Minibinder design against TusC

The target was sulfurtransferase complex subunit TusC from Gammaproteobacteria.

Target sequence: MATIAVILTNPPYGNTNASEGVEFALASTNYGHECSVFFVGTGVLQLMANQQPATQKHHAKQLKVMPFYDIEDCYACAASLLKHNISVDTVPIDIHPLTPDELRATLATFDHTVTF

Starting binder sequence: SAKAEVRQEYEQVYERYKDDVGMQPRLALLRNFVIVMLSGVEDPEQIEKIRGQFRRMAQRYIDEVRAAQ

A model of the two together, with the target as the first chain:
């Protein structure tokens, strides 16, 4: 088994990278891996509360499933949250904000980092 | 070994679709899946679950790329 960091850098629209990243994270715990998820850059747009297109509403539901798959360590770059005016109080899942330095240090502890 | 067989299945999909522009980003996802999910897994039952999911992902990607053409 391995420890896996899934880094989400894309918005929940424009392409399928966001959904592929969450699916990768959910699949990893089925095989006994330990997975943490990191929202960085424009990836924090996945955490915005008011999702209107059906695909983005589906994505938000997919994010809410992660704690039930033992993915309870979800992080976001604090600088990115501030840049996009996203409060942790409004996001659909529990998020631990990290400074860029904390993010780098935390990511270094994983066996694999995979970016979406 | 069972892990080597799953890696060989990826290589077969790669060789077949490596020149298909629509498939190229999907091949990267499949490669990452095989490398990462097999890492540190030795239980044959878990390896077979990973193989099965790889096959479903590969077929889904092929179908999606074909439907977009």
């Amino acid at each position: 088994m391995a420890t896996i960091a899934v880094i989400l850098t894309n918005p929940p629209y424009g392409n399928t990278n966001a959904s592929e990243g969450v699916e990768f994270a959910l699949a990893s715990t089925n095989y006994g891996h330990e997975c943490s998820v990191f929202f960085v850059g424009t990836g924090v747009l996945q955490l915005m509360a008011n999702q209107q297109p059906a695909t983005q509403k589906h994505h938000a539901k997919q994010l809410k499933v992660m704690p039930f798959y033992d993915i309870e360590d979800c992080y976001a770059c604090a600088a990115s949250l501030l840049k996009h005016n996203i409060s942790v109080d409004t996001v659909p899942i529990d998020i631990h904000p990290l400074t860029p330095d904390e993010l780098r240090a935390t990511l270094a502890t994983f066996d694999h980092t995979v970016t979406f | 070994s069972a892990k080597a067989e799953v890696r060989q299945e990826y290589e077969q999909v790669y060789e077949r679709y490596k020149d298909d522009v629509g498939m190229q980003p999907r091949l990267a996802l499949l490669r990452n899946f095989v490398i990462v999910m097999l890492s540190g897994v030795e239980d044959p039952e878990q390896i077979e679950k990973i193989r099965g999911q790889f096959r479903r992902m590969a077929q889904r990607y092929i179908d999606e790329v074909r439907a977009a053409q």

All structures and binding outcomes described here were predicted computationally, and none was measured.

Mutant 1. The M37Q variant was predicted to bind the target better than the starting design, which served as the first template. In the binder's second helix, M37 had rested against target F24, A27, S28 and Y31, with its backbone hydrogen-bonded to target H33. Glutamine kept these contacts, apart from A27, and added a hydrogen bond to the backbone of F24. It has roughly methionine's reach but ends in an amide, so it probably filled the same space while satisfying a polar group there. This mutant became the template.

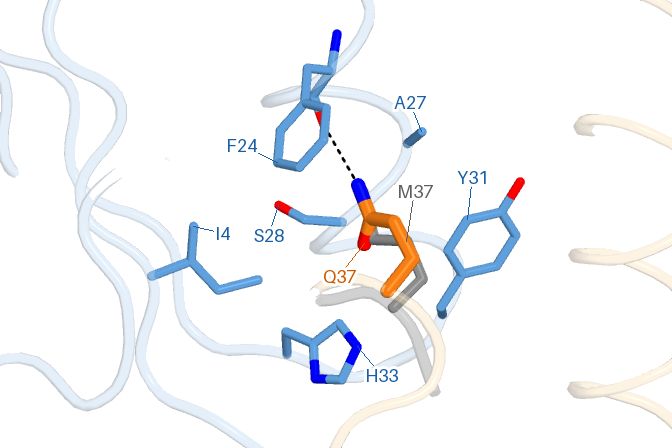
M37Q beside target F24, A27, S28, Y31 and H33, with the old side chain in gray, the new one in orange and target residues in blue. Only one of the repeated predictions is pictured each time, with dashes for its possible hydrogen bonds; only those that persist from model to model count as bonds in the text.

Mutant 2. Introducing V36L was predicted to lower binding sharply. The template's V36, also in the second helix, sat among target I4, F24, H112 and V114. With leucine, the binder could not be placed reliably on the target, so the new contacts were unknown. Both residues are hydrophobic, but leucine reaches farther and branches differently, and it may have overfilled a space that suited valine. The template kept V36.

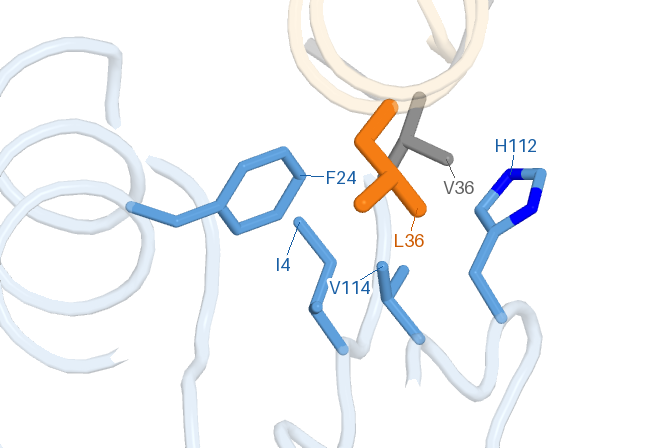
V36L, laid onto the template's pose, with target I4, F24, H112 and V114.

Mutant 3. For Q53Y, predicted binding moved steeply downward. Q53, in the binder's third helix, only grazed target Y31, and the tyrosine made similarly faint contact with target E23, A27 and Y31. Elsewhere, binder R26 gained a hydrogen bond to target T16 and a salt bridge with target E20, while binder K49 lost its contact with Y31. The large ring may have shifted the binder without finding a good seat of its own, though the contacts did not explain so large a loss. The mutation was dropped.

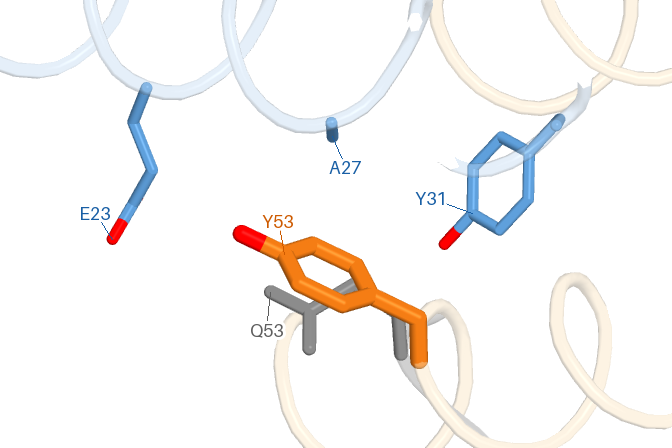
Q53Y with target E23, A27 and Y31.

Mutant 4. The effect of G40M on predicted binding was strongly detrimental. G40 lay in the loop after the binder's second helix and formed a backbone-to-backbone hydrogen bond with target M1. The methionine mutant yielded no trustworthy model of the complex. Glycine permits close approaches and backbone angles that other residues tolerate poorly, and the loop may have needed either to reach the target's N-terminus. G40 stayed.

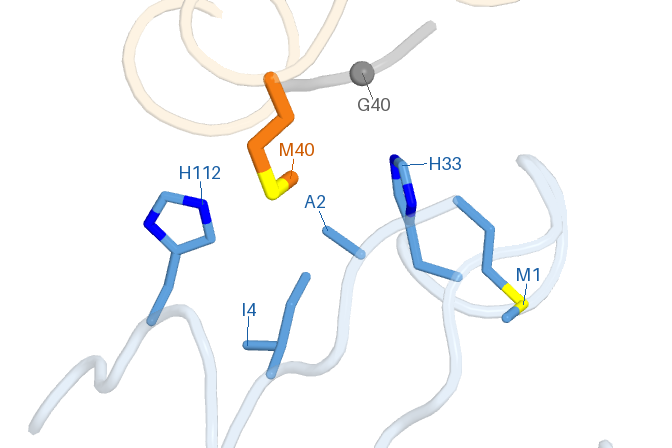
G40M with target M1, A2, I4, H33 and H112.

Mutant 5. Compared with the template, V41A was judged far worse in predicted binding. V41, the next residue in the binder's loop, only brushed target M1, Y31 and H33, yet alanine left the binding position uncertain. Such light contacts did not account for the result. One possibility is that valine's extra bulk held the loop in shape. It was retained.

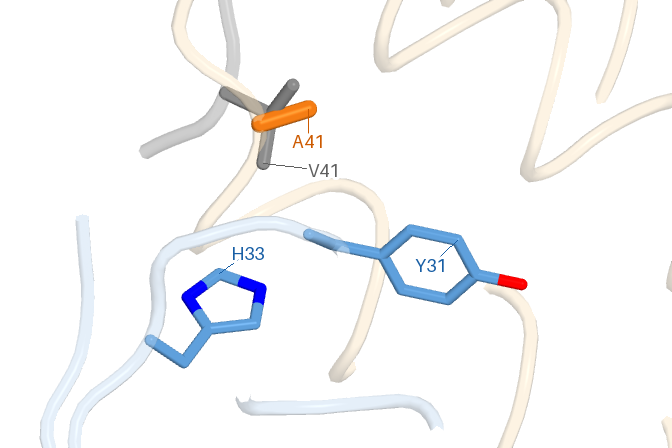
V41A, superimposed on the template's pose, with target Y31 and H33.

Mutant 6. The I50M variant was predicted to bind much worse. I50, in the binder's third helix, lay against the ring of target Y31, and no dependable pose emerged once it was replaced. Methionine is also greasy, but it is unbranched and more flexible, so it may have given the ring a less firm surface. The template was unchanged.

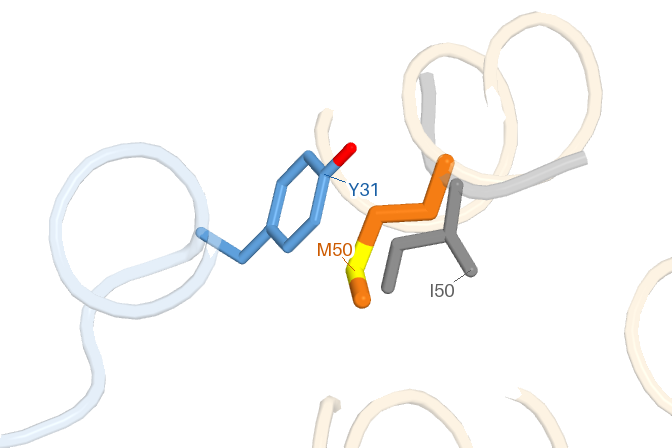
I50M, placed on the template's pose, with target Y31.

Mutant 7. Introducing S39D was predicted to raise binding. S39, in the binder's loop, touched target H112 and hydrogen-bonded to it, and aspartate did the same. The gain therefore could not be traced to a new contact. A short side chain carrying a carboxylate may simply have been a better partner for the histidine than a hydroxyl was. The template now carried M37Q and S39D.

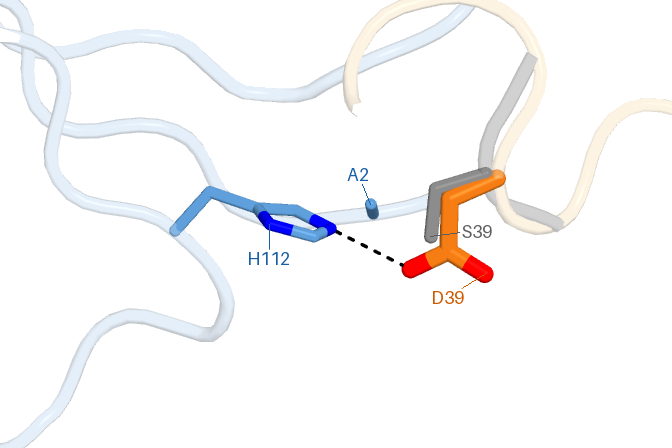
S39D with target A2 and H112.

Mutant 8. With Q37S, the direction of predicted binding was sharply downward. Binder Q37 had lain against target F24, S28 and Y31 while hydrogen-bonding to the F24 backbone and, through its own backbone, to target H33. The serine mutant could not be positioned with confidence. Serine is polar but much shorter than glutamine or methionine, so it probably left the site unfilled and the F24 backbone out of reach. Q37 was kept.

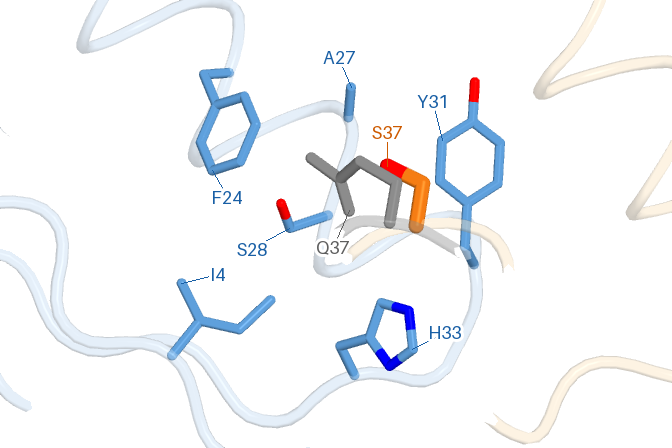
Q37S with target F24, A27, S28, Y31 and H33.

Mutant 9. The predicted effect of N32L on binding was highly unfavorable. N32, in the binder's second helix, rested on target V114, in a strand. Leucine might seem a natural partner for valine, but it gave no reliable complex. The old contact did not explain this, although asparagine's smaller size or its polarity may have mattered. The mutation was discarded.

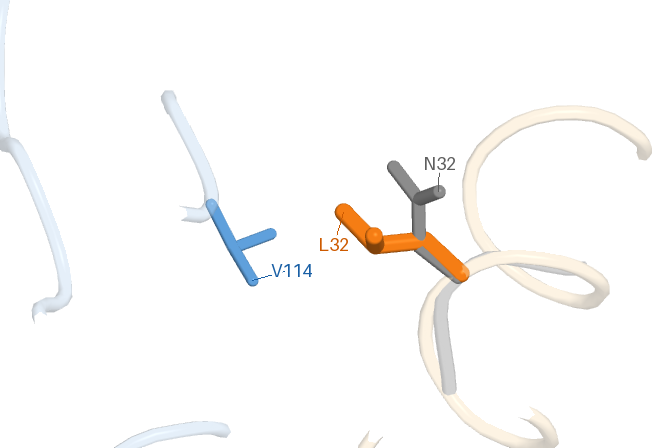
N32L, overlaid on the template's pose, with target V114.

Mutant 10. Set against the template, K49G was judged better in predicted binding. K49, in the binder's third helix, had leaned on target Y31, whereas glycine hydrogen-bonded to Y31 through its backbone. Nearby, binder Q37 gained contact with target A27 and a hydrogen bond to target S28, and binder Q46 gained a hydrogen bond to the Y31 backbone. Binder F33 lost its contact with Y31. Glycine usually destabilizes a helix, but removing the long lysine may have let this one settle closer to the target. K49G joined M37Q and S39D in the template.

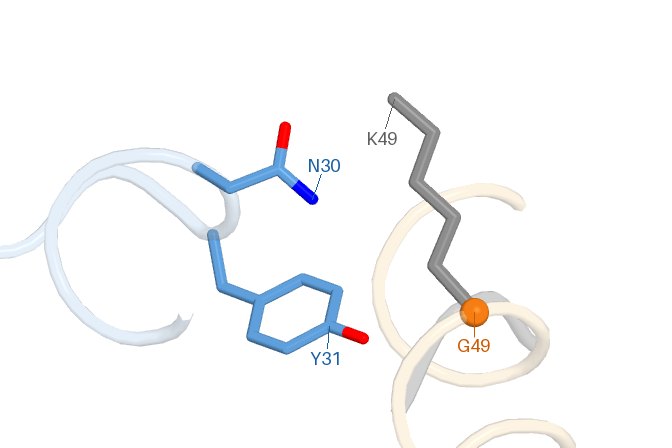
K49G with target N30 and Y31.

Mutant 11. The L29I variant was predicted to bind about as well as the template. L29, in the binder's second helix, lay on target F116. Isoleucine preserved that contact and also touched target E20. The two side chains match in size and hydrophobicity, and the site seemed to accept either shape. With no clear gain, L29 remained.

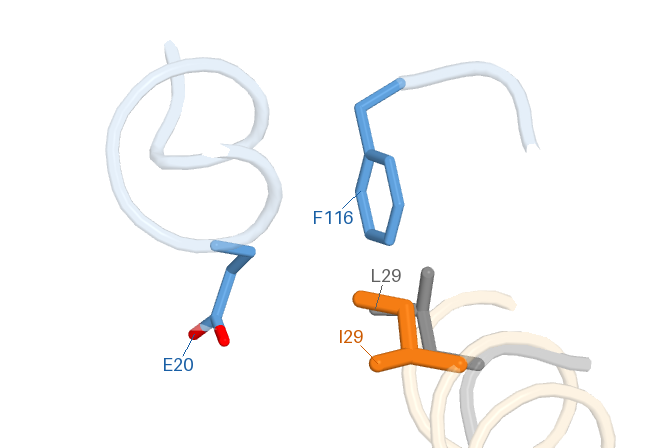
L29I with target E20 and F116.

Mutant 12. Introducing Q12R was predicted to leave binding intact. Position 12 lay in the binder's first helix, where neither glutamine nor arginine made steady contact with the target. The added positive charge apparently had no partner within reach, and the mutation was not carried forward.

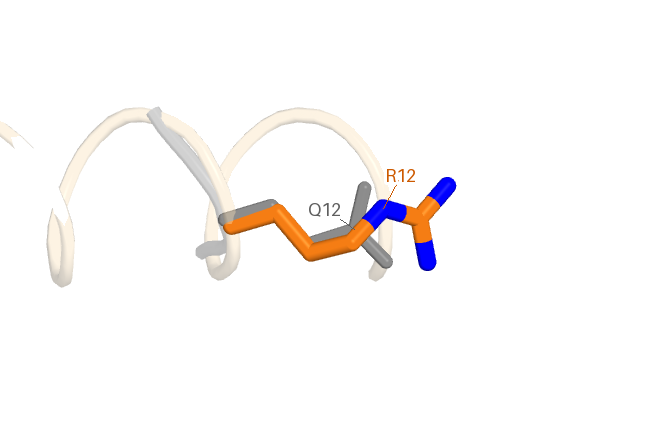
Q12R, with no target residue close enough to be drawn.

Mutant 13. For F33Y, predicted binding went down by a large margin. F33, in the binder's second helix, sat against target F24, as did the tyrosine. Binder N32 gained contact with F24 and binder M57 with target E20, but binder Q37 lost both its hydrogen bond to the F24 backbone and its contact with target A27. Making room for the added hydroxyl may have disturbed the glutamine, one helical turn away, and the new contacts evidently did not compensate. The template kept F33.

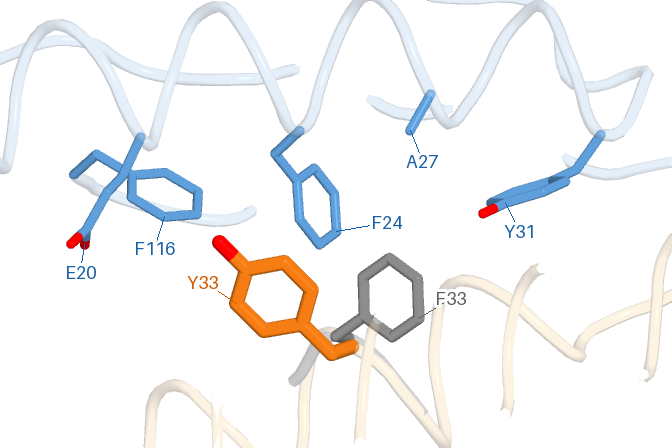
F33Y with target E20, F24, A27, Y31 and F116.

Mutant 14. The effect of Q46T on predicted binding was neutral. Q46, in the binder's third helix, touched target Y31 and hydrogen-bonded to its backbone. Threonine kept the touch but lost the bond. Meanwhile, binder F33 regained contact with Y31, and binder Q37 lost contact with target A27. The hydrogen bond appeared dispensable, perhaps because water could take its place. The template stayed as it was.

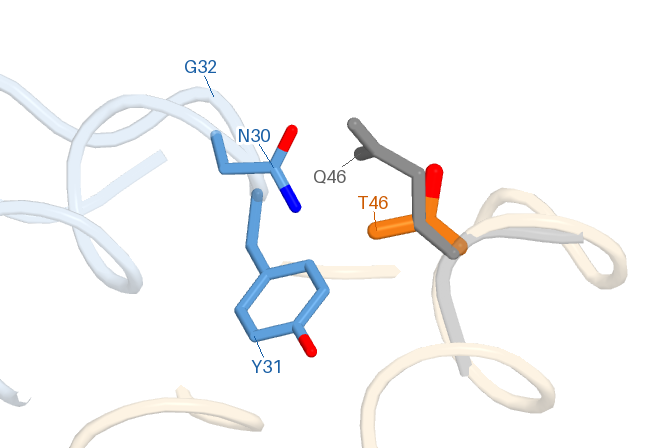
Q46T with target N30, Y31 and G32.

Mutant 15. Q46M was compared with the same template, and its predicted binding was equivalent. Like threonine, methionine lay against target Y31 without glutamine's hydrogen bond to the backbone. Quite different side chains thus served equally here, which suggested that the position demanded little beyond some contact with Y31. Q46 was left in place.

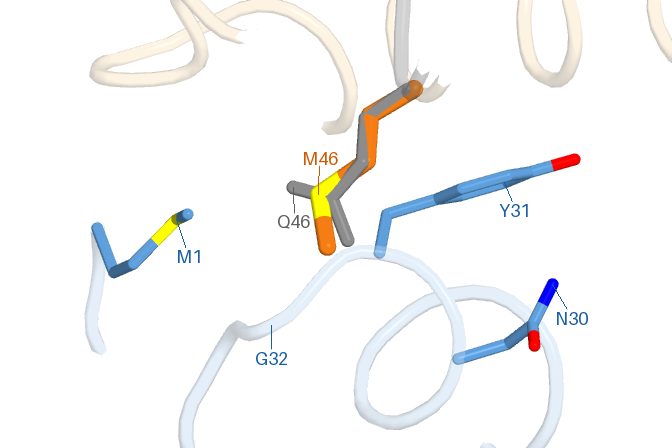
Q46M with target M1, N30, Y31 and G32.

Mutant 16. The D39E variant was predicted to bind worse. In the current template, binder D39 touched target A2 and H112 and hydrogen-bonded to H112. Glutamate kept these contacts, but its extra methylene brought the negative charge close to target D111, and binder V36 lost contact with target V114. Repulsion between the acids was a plausible cause, with the shorter aspartate able to engage the histidine while staying clear of D111. D39 was retained.

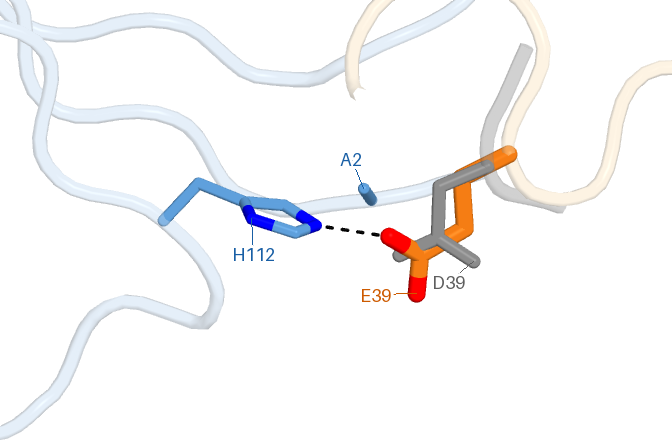
D39E with target A2 and H112.

Mutant 17. Introducing D20N was predicted to leave binding essentially unchanged. Binder position 20 lay in the loop between the first and second helices, and neither residue had a lasting contact with the target. Removing a charge away from the interface seemed to matter little, and the mutation was not adopted.

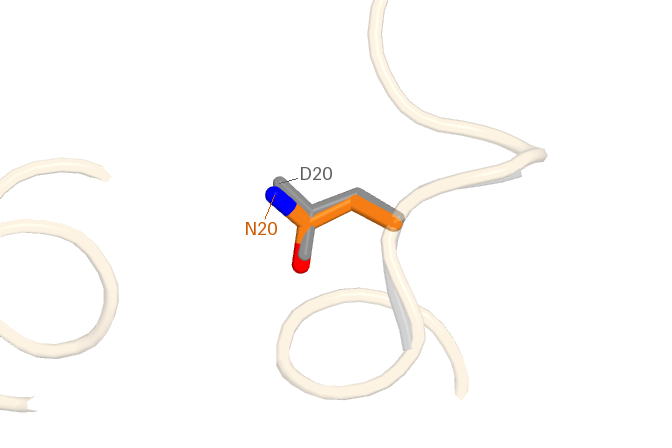
D20N, with no target residue near enough to be shown.

Mutant 18. With A2L, predicted binding moved in neither direction. Neither alanine nor leucine at the start of the binder's first helix engaged the target consistently. Binder D39 lost its contact with the target's own A2, at no apparent cost, which suggested that this contact was minor. The template did not change.

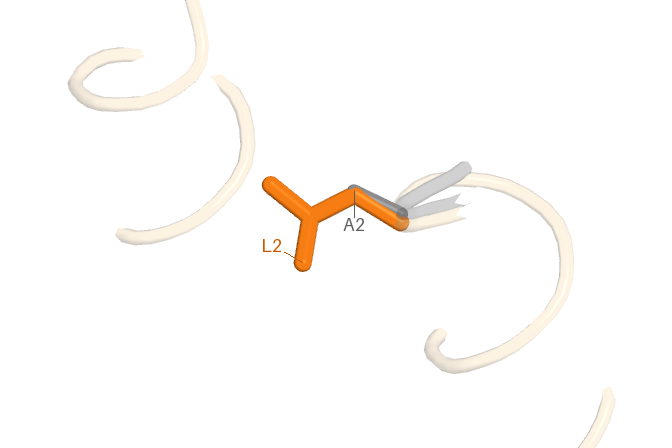
Binder mutation A2L, with no target residue within drawing range.

Mutant 19. The effect of Q37H on predicted binding was severely detrimental. Like binder Q37, histidine lay against target F24, A27, S28 and Y31 and kept the backbone hydrogen bond to target H33. It also bonded to the F24 backbone, while its bond to S28 went to that residue's backbone. Elsewhere, binder V36 lost contact with target V114. These small differences did not explain the size of the loss. A rigid ring may have fitted poorly in a site that accepted the flexible chains of methionine and glutamine. Q37 stayed.

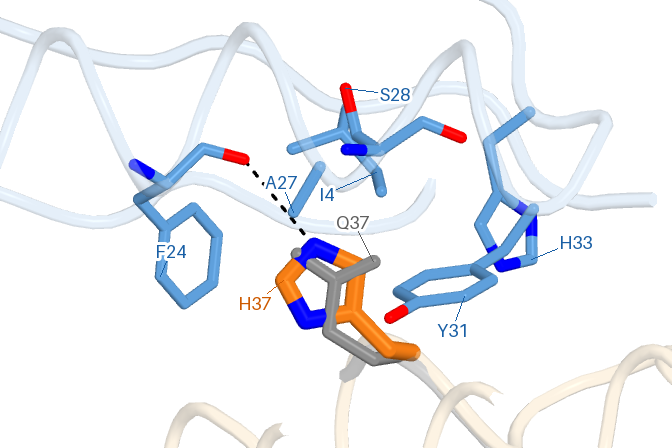
Q37H with target F24, A27, S28, Y31 and H33.

The best design overall was mutant 10, carrying M37Q, S39D and K49G. It was predicted to bind far better than the starting design, and its interface was modelled with confidence.

Final binder sequence: SAKAEVRQEYEQVYERYKDDVGMQPRLALLRNFVIVQLDGVEDPEQIEGIRGQFRRMAQRYIDEVRAAQ

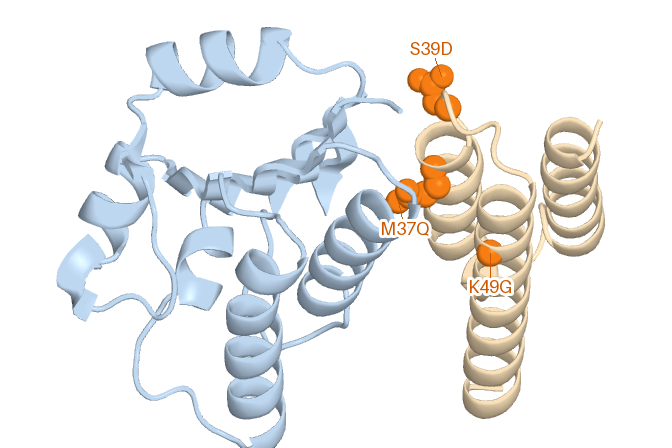
The final complex, with the target in pale blue, the binder in pale orange and the side chains that differ from the start as orange spheres.

Against TusC, the predictions favored a binder whose second helix fitted closely around target F24 and the neighboring strands. That meant phenylalanine at binder position 33, a compact valine at 36, asparagine rather than leucine at 32, and leucine or isoleucine at 29 against target F116. Position 37 did best with glutamine, which was long, flexible and able to hydrogen-bond to target F24 and S28. In the binder's loop, the predictions favored a short acid at 39 for target H112, glycine at 40 beside target M1, and valine at 41.

Around target Y31, they favored glycine at binder position 49, isoleucine at 50 and glutamine at 53, which hydrogen-bonded to Y31 in the final model. Position 46 was tolerant, as were the non-contacting binder positions 2, 12 and 20. Binder R60 formed salt bridges with target E20 and E23, and binder Y61 hydrogen-bonded to E20, but neither was mutated, so their importance went untested. The predictions argued against added bulk at binder positions 33, 36, 40 and 53, a short or ring-shaped side chain at 37, alanine at 41, methionine at 50, and an acid at 39 long enough to approach target D111.